# Reading a nanobody interface on a colicin D immunity protein

The target is a bacterial protein containing a colicin D immunity protein domain, and the sequence shown may be just one domain of it. The binder is a nanobody of 119 residues. All structures and binding effects here are predicted by computation, and none was measured in a laboratory.

Target sequence: MNLSKKYQELIVLLTQFLNGTLDADVLQKFVWEIIDYFSSAEKRDLPPVEEFEKVFWYVVWEVQHLATEDHLDDGTAQRELKEALAFLKGERSFPEEYIGRRP

Starting design: QVQLVESGGGLVQAGGSLRLSCTASGRTFDISAMAWFRQAPGKEREFLATVTWKRGRTYYMDSVKGRFTISRDKGKNTVYLQMDSLKPEDTAVYYCTAQDRKRPEIFYWGQGTQVTVSS

This is the structural model for those sequences.
């Protein structure tokens, strides 16, 4: 599994979710599949791209947090996920103090 | 620190049912979700279903939707997987996992329980 490829897939899925064309179930399945794959560190040869990977994991954890607090399907998520998507796309600067760690 | 123990596996005929359980133990833990995965011999581990801990909201892979049901009992710190209409293709080791709420990147994994579905 290539992290760069999954990063682009997350952009697509979040865009579809925010546009109302993707069910929350699909986004949750994507997140759990990513968690599973990266829970075994020996399964990946990933490039040392600190900022890129940090943004990716930050957004993964935001999606999971919203889902587990039962907010993924409400208006609370719209503003937060729009900002997360802007970070992924490089349209907004990612704050240095934000945390994004692998499982 | 947190230990997960799966149970309920075994041998069953195609078309049959099994109910798996996964009980969390250890010091006080605070989790956000639990999930079931499986791994067939020679294959990658695959996600099956998850349940959010607070409200019990569920999500399923299409391959098991309608046949498998995930549920939880907060009082027993237990998640269940009811598996109906079992097929030989469901033969695998089934694992549960729990996500730490405060440190969302931390996951606890069980040792697995074997399910074998004979034709």
């Amino acid at each position: 599994m290539n992290l760069s490829k999954k990063y682009q897939e997350l952009i697509v899925l979040l865009t579809q979710f925010l546009n109302g064309t993707l069910d929350a179930d699909v986004l949750q399945k994507f997140v759990w599949e990513i968690i599973d794959y990266f829970s075994s560190a020996e399964k990946r040869d990933l490039p040392p791209v600190e900022e890129f990977e940090k943004v990716f994991w930050y957004v993964v954890w935001e999606v999971q947090h919203l889902a587990t607090e039962d907010h993924l399907d409400d208006g609370t998520a719209q503003r937060e996920l729009k900002e997360a998507l802007a970070f992924l796309k490089g349209e907004r600067s990612f704050p240095e103090e934000y945390i994004g760690r692998r499982p | 620190q947190v230990q997960l123990v799966e149970s309920g596996g075994g041998l069953v005929q195609a078309g049959g049912s099994l109910r798996l359980s996964c009980t969390a133990s250890g010091r006080t833990f605070d989790i956000s979700a639990m999930a079931w995965f499986r791994q067939a011999p020679g294959k990658e581990r695959e996600f099956l279903a998850t349940v959010t801990w607070k409200r019990g909201r569920t999500y399923y892979m299409d391959s098991v939707k309608g046949r498998f049901t995930i549920s939880r009992d907060k009082g027993k710190n237990t998640v269940y997987l009811q598996m109906d209409s079992l097929k030989p293709e469901d033969t695998a080791v089934y694992y549960c996992t729990a996500q730490d709420r405060k440190r969302p990147e931390i996951f606890y994994w069980g040792q697995g329980t074997q399910v074998t579905v004979s034709s």

Residues are numbered sequentially along each chain, without a standard antibody scheme.

The starting design lies across a largely helical face of the target. The binder's Ala35, Phe37, Phe47, Thr50 and Phe107 gather around the target's Trp32, while Pro104, Glu105 and Phe107, in the CDR3 loop, meet the target's Trp61. In CDR2, Lys54 and Arg57 form salt bridges with the target's Glu69 and Asp73.

Every edit is to the binder. Each trial is compared with the working design, the best one so far.

## Across the binding loops

Trial 1. What happens with Ala35Leu in CDR1 and Arg57Gly in CDR2?

Prediction: The variant underperforms by a wide margin in silico. Leucine still rests on the target's Trp32, but glycine gives up the salt bridge to Asp73. The binder shifts: its Phe37 leaves the target's Trp32 and Asp36 for Ser39, and its Ser32 loses Thr68. Crowding by leucine, the lost charge pair, or both could be responsible.

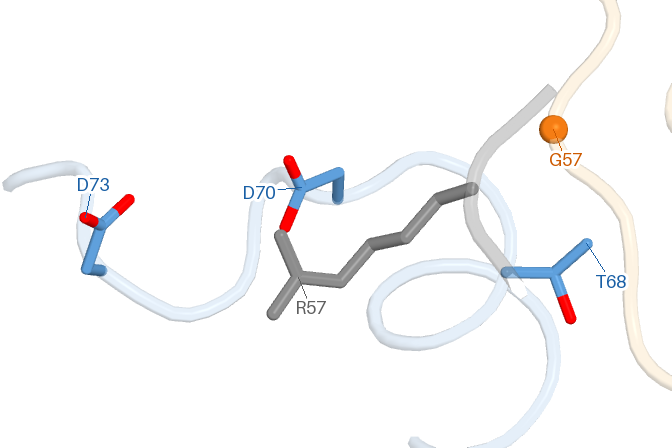
Arg57Gly near the target's Thr68, Asp70 and Asp73, with the old side chain in gray, the new one in orange and target residues in blue. In every panel, a dashed line is a polar contact in that particular model; the text goes by what most predictions agree on, which may be fewer bonds.

Trial 2. How does Arg103Tyr, in CDR3, fare?

Prediction: Predicted affinity falls. Neither arginine nor tyrosine keeps a steady hold on the target here, so direct contacts do not explain the result. Removing a positive charge near an acidic surface may play a part.

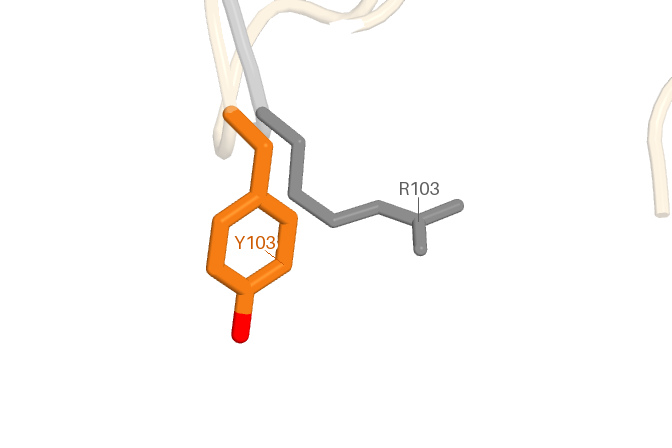
Arg103Tyr, with no target residue close enough to be drawn.

Trial 3. What comes of pairing Thr97Ser with Pro104Gly, both in CDR3?

Prediction: The predicted effect is strongly negative, and no reliable binding arrangement emerges. Thr97 only grazes the target's Trp32 in the working design, whereas Pro104 lies against Trp61. Glycine removes that ring and frees the backbone, which may loosen the loop, though the serine could also contribute.

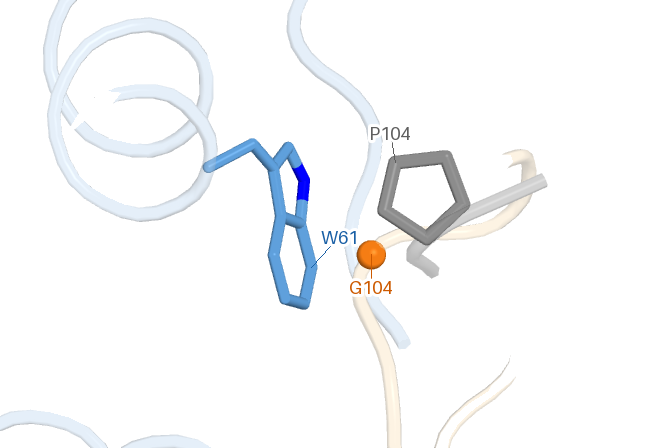
Pro104Gly near the target's Trp61, with the variant overlaid on the earlier pose.

Trial 4. How does CDR2 respond to Thr52Ile and Tyr59Glu?

Prediction: Predicted affinity falls steeply, and the binder's placement becomes uncertain. Thr52 normally touches the target's Thr68, and Tyr59 lies on Asp25 and Gln28. Glutamate would bring a negative charge toward Asp25, a plausible penalty that cannot be separated from the effect of the bulkier isoleucine.

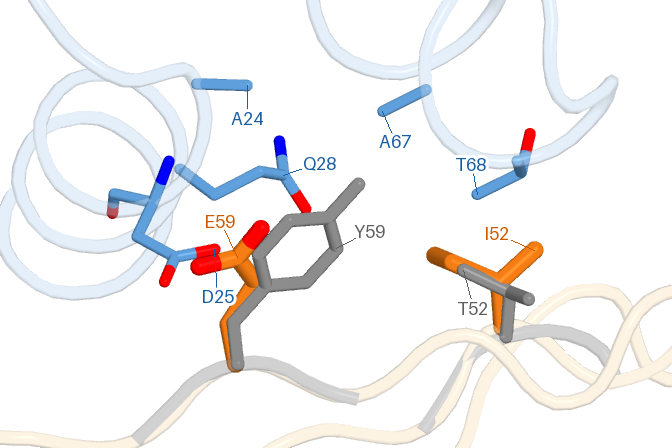
Tyr59Glu and Thr52Ile overlaid on the earlier pose, near the target's Asp25, Gln28 and Thr68.

Trial 5. What do Glu105Phe and Ile106His do in CDR3?

Prediction: This pair underperforms heavily in silico, with no dependable model of the complex. Glu105 lies against the target's Trp61 and Arg101, while Ile106 has no lasting contact. An aromatic ring might seem a good partner for tryptophan, but it may not fit here, or histidine may disturb the loop.

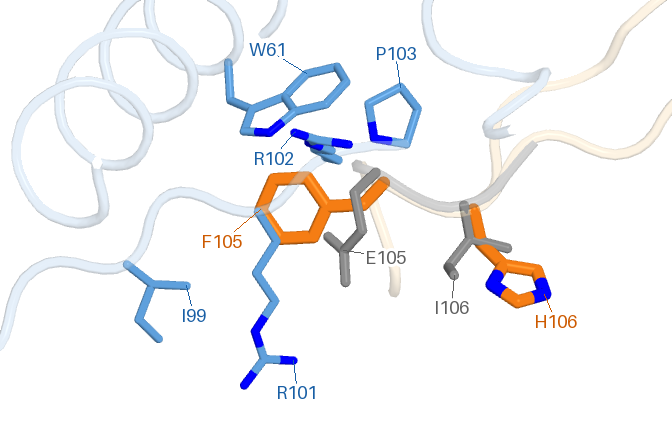
Glu105Phe and Ile106His overlaid on the earlier pose, near the target's Trp61, Ile99 and Arg101.

Trial 6. What follows from Ser32Gly in CDR1 together with Glu105Val in CDR3?

Prediction: The predicted effect is sharply negative, and the binder finds no convincing position. Glycine removes the side chain that meets the target's Thr68. Valine puts a branched side chain where glutamate meets Trp61 and Arg101, and may favor a different backbone shape. Either edit could be the cause.

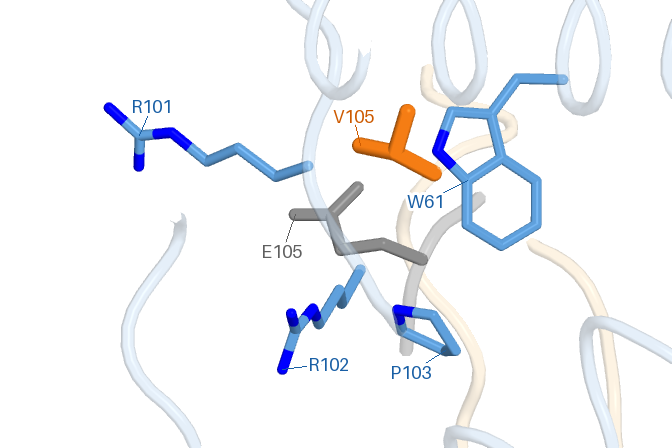
Glu105Val near the target's Trp61, Arg101 and Pro103.

Trial 7. How do Arg55Gly and Arg57Lys, both in CDR2, compare with the working design?

Prediction: The variant outperforms it in silico. Where Arg55 leans on the target's Asp70, glycine makes a backbone hydrogen bond to it. Lysine keeps the positive charge at position 57 but only brushes Asp70 and Asp73, in place of arginine's salt bridge. The binder's Tyr59 also reaches the target's Ala24. Glycine's flexibility may let the loop settle closer, although neither edit is tested alone. Both are carried forward.

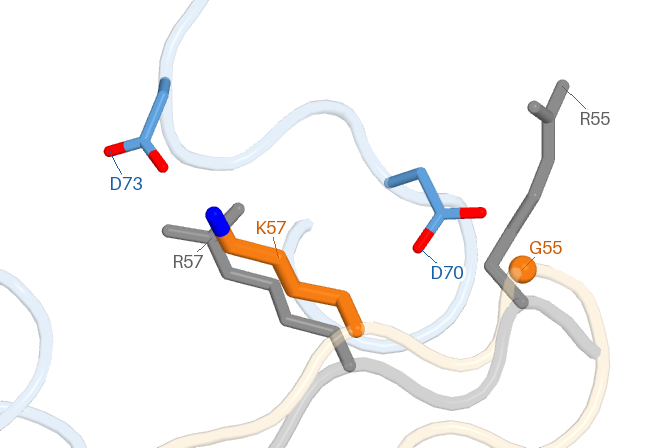
Arg57Lys and Arg55Gly near the target's Asp70 and Asp73.

## Around the target's tryptophans

Trial 8. What does Pro104Phe do in CDR3?

Prediction: Predicted affinity drops a long way, and no trustworthy pose remains. Proline both contacts the target's Trp61 and restrains the loop's backbone. Phenylalanine offers more nonpolar surface, so the result suggests that shape and restraint matter more here than extra hydrophobicity.

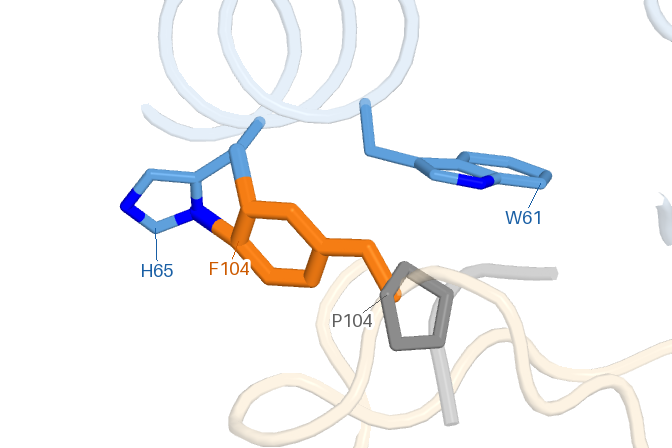
Pro104Phe near the target's Trp61 and His65.

Trial 9. What about Pro104Thr with Phe107Tyr, in the same loop?

Prediction: The variant underperforms severely in silico and cannot be placed with confidence. Threonine replaces the proline ring on the target's Trp61. Phe107 sits among the target's Trp32, Ile35, Trp61 and Pro103, a largely nonpolar pocket where tyrosine's hydroxyl might lack room or a partner. Their separate costs are unknown.

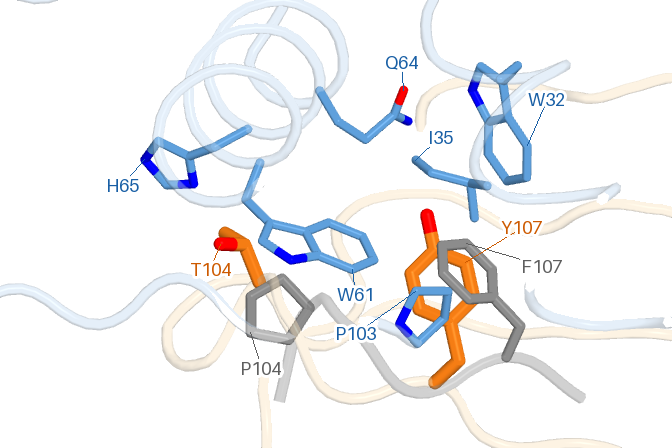
Phe107Tyr and Pro104Thr near the target's Trp32, Ile35, Trp61 and Pro103.

Trial 10. How does Thr50Pro, at the start of CDR2, turn out?

Prediction: The predicted effect is strongly negative. In the working design, Thr50 lies against the target's Trp32 and hydrogen-bonds to it, whereas proline makes only glancing contact with Trp32 and Gln28. The binder shifts, its Ser32 and Thr52 leave the target's Thr68, and its Lys54 loses the salt bridge to Glu69. Proline lacks the hydroxyl and probably distorts the strand that supports the loop.

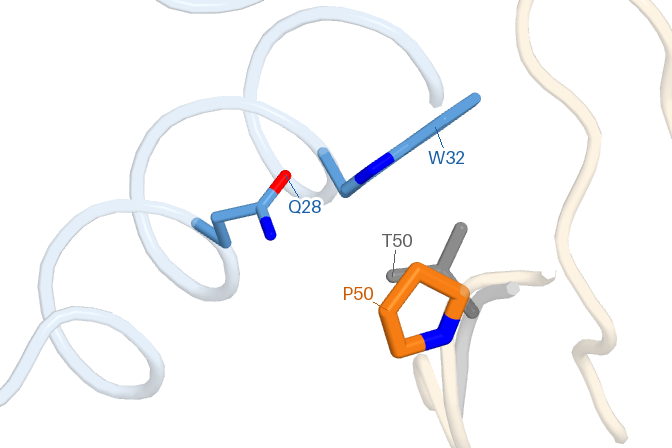
Thr50Pro near the target's Gln28 and Trp32.

Trial 11. What results from Tyr59Lys in CDR2 and Thr97Ile in CDR3?

Prediction: Predicted affinity falls sharply, leaving the pose unresolved. Tyr59 covers the target's Ala24, Asp25 and Gln28, and Thr97 now rests on Trp32. Lysine would complement the charge of Asp25 but cannot supply a flat ring, while isoleucine may crowd the tryptophan. Either loss of fit could account for the drop.

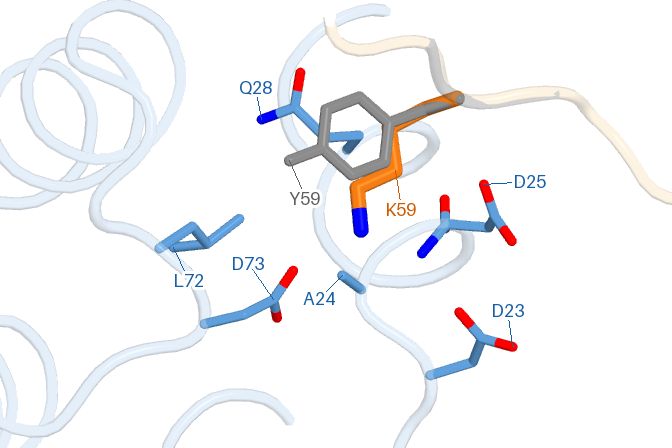
Tyr59Lys overlaid on the earlier pose, near the target's Ala24, Asp25 and Gln28.

Trial 12. How do Lys57Glu in CDR2 and Phe107Leu in CDR3 fare together?

Prediction: They underperform by a large margin in silico, and no credible pose is found. Glutamate reverses the charge beside the target's Asp70 and Asp73, inviting repulsion. Leucine is nonpolar but would probably fill less of the pocket between Trp32 and Trp61. Both are plausible liabilities.

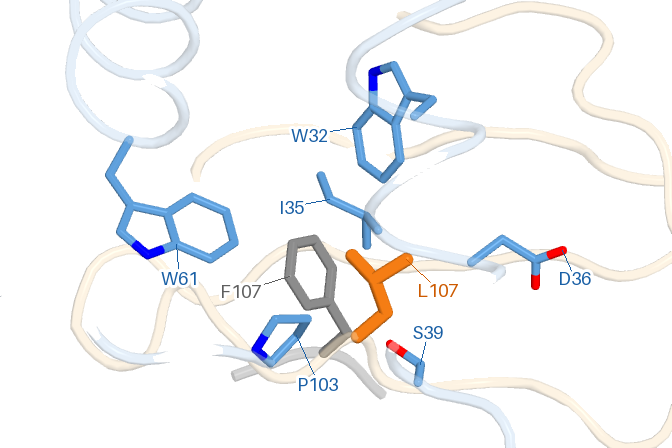
Phe107Leu overlaid on the earlier pose, near the target's Trp32, Ile35, Trp61 and Pro103.

Trial 13. What happens with Phe107Val in CDR3?

Prediction: The predicted effect is again strongly negative, with the binder's position in doubt. This time the loss belongs to position 107 alone. Valine is probably too short to span the target's Trp32, Ile35, Trp61 and Pro103 as the phenyl ring does.

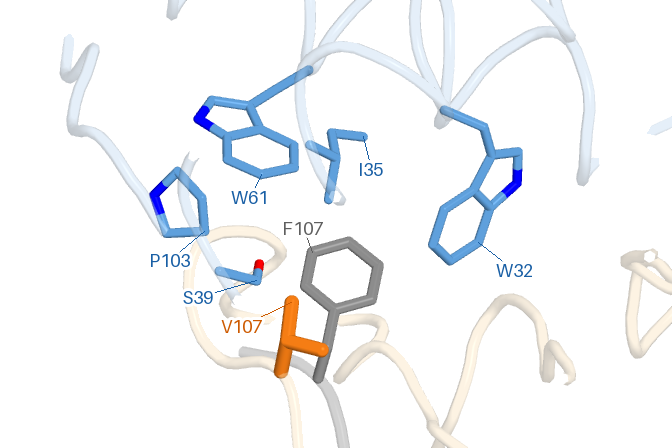
Phe107Val near the target's Trp32, Ile35, Trp61 and Pro103.

## CDR3 and the neighboring loops

Trial 14. What does Glu105Pro do in CDR3?

Prediction: Predicted affinity rises. In the working design, glutamate touches the target's Trp61 and forms a salt bridge with Arg101, and proline keeps only the Trp61 contact. Elsewhere, the binder's Arg103 gains a salt bridge to the target's Glu62, while its Phe37 and the backbone of its Phe47 engage Glu33. A second consecutive proline may hold CDR3 in a shape whose benefit outweighs the lost charge pair. The edit is carried forward.

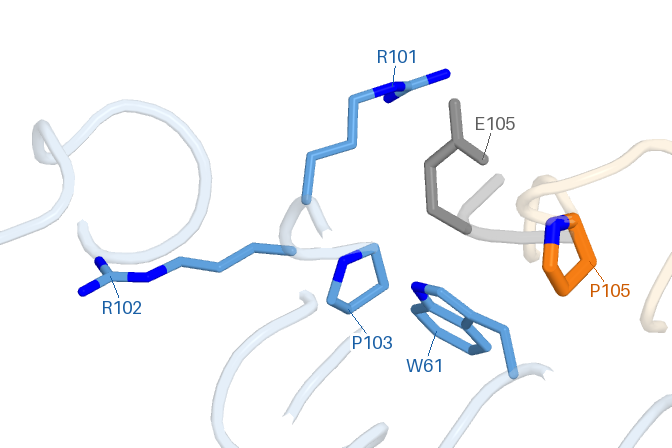
Glu105Pro near the target's Trp61, Arg101 and Pro103.

Trial 15. What comes of Ser32Gln in CDR1 with Pro105Leu in CDR3?

Prediction: The variant underperforms markedly in silico and binds in a different modelled pose. Position 32 leaves the target's Thr68 and barely reaches Gln16 and Thr21. Position 105 leaves Trp61 for Val26, Lys29 and Phe30. Losing proline's restraint or crowding Thr68 with glutamine could each dislodge the binder.

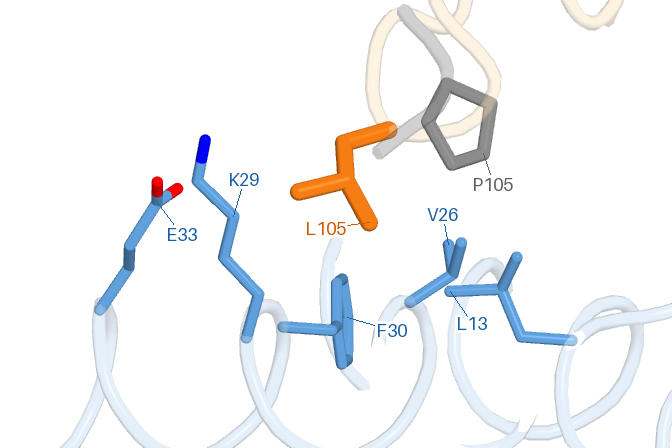
Pro105Leu near the target's Val26, Lys29 and Phe30, with the old binder overlaid on the variant's pose.

Trial 16. How do Ala35Ile in CDR1 and Pro104Val in CDR3 turn out?

Prediction: Predicted affinity falls far, and no pose is well supported. Ala35 sits against the target's Trp32, where isoleucine may be too large. Pro104 now contacts the target's Ile99 and Arg101 as well as Trp61. Valine is similar in size but lacks the ring, which fits the earlier losses at this position without isolating the cause.

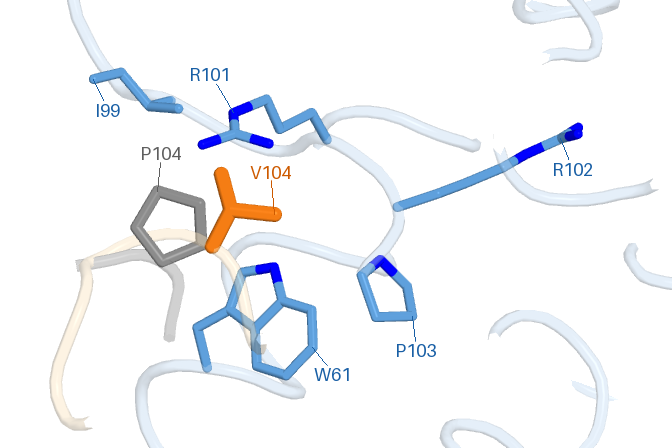
Pro104Val overlaid on the earlier pose, near the target's Trp61, Ile99 and Arg101.

Trial 17. What does Tyr59Phe do in CDR2?

Prediction: The predicted effect is negative. Tyrosine contacts the target's Ala24, Asp25, Gln28 and Leu72, whereas phenylalanine meets Asp25 and Lys29. The binder's Phe37 and Phe47 lose contacts with the target's Glu33 and Lys29, respectively, and new ones with Gln64, Thr68 and Glu69 do not appear to compensate. The hydroxyl seems to help seat the ring, although no hydrogen bond from it is identified.

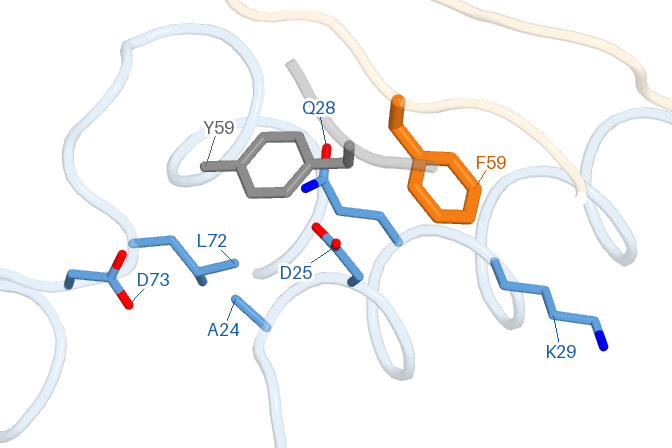
Tyr59Phe near the target's Ala24, Asp25, Gln28, Lys29 and Leu72.

## What this target wants from a binder

The best design is the one from trial 14, carrying Arg55Gly, Arg57Lys and Glu105Pro. It far outperforms the starting design in silico, and its interface is modelled with confidence.

Final design: QVQLVESGGGLVQAGGSLRLSCTASGRTFDISAMAWFRQAPGKEREFLATVTWKGGKTYYMDSVKGRFTISRDKGKNTVYLQMDSLKPEDTAVYYCTAQDRKRPPIFYWGQGTQVTVSS

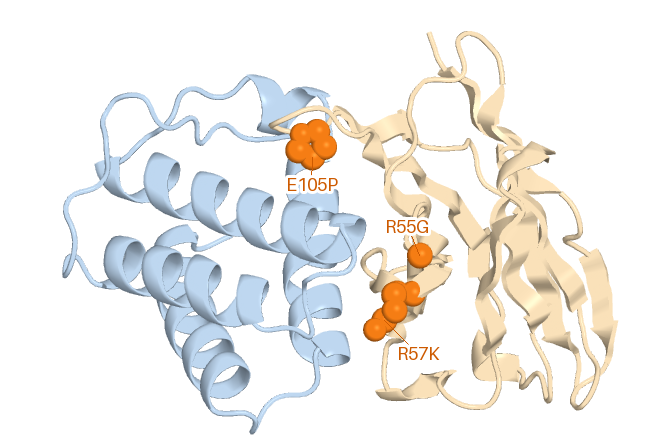
The whole final complex, with the target in pale blue, the binder in pale orange and the side chains that differ from the start as orange spheres.

The predictions favor a close fit around the target's Trp32 and Trp61. The binder's Phe107 spans both, and Thr50 supplies a hydrogen bond to Trp32. Prolines at binder positions 104 and 105 lie on Trp61 and probably set the shape of CDR3. Small Ala35 and Ser32 also appear suitable, though they were only changed alongside other positions.

Around this core, the predictions favor positive charges facing the target's acidic residues. In the final model, the binder's Lys54 and Arg101 pair with Glu69, its Lys57 with Asp73, and its Arg103 with Glu62. Glycine at binder position 55 offers its backbone to the target's Asp70, and tyrosine is preferred at 59, beside Asp25 and Gln28.

The edits with the clearest predicted costs shrink Phe107, put a bulky ring at 104, put proline at 50, strip the hydroxyl from Tyr59 or swap Arg103 for tyrosine. Acidic side chains at 57 or 59 and larger ones at 35 also look worth avoiding, though that evidence comes only from paired edits.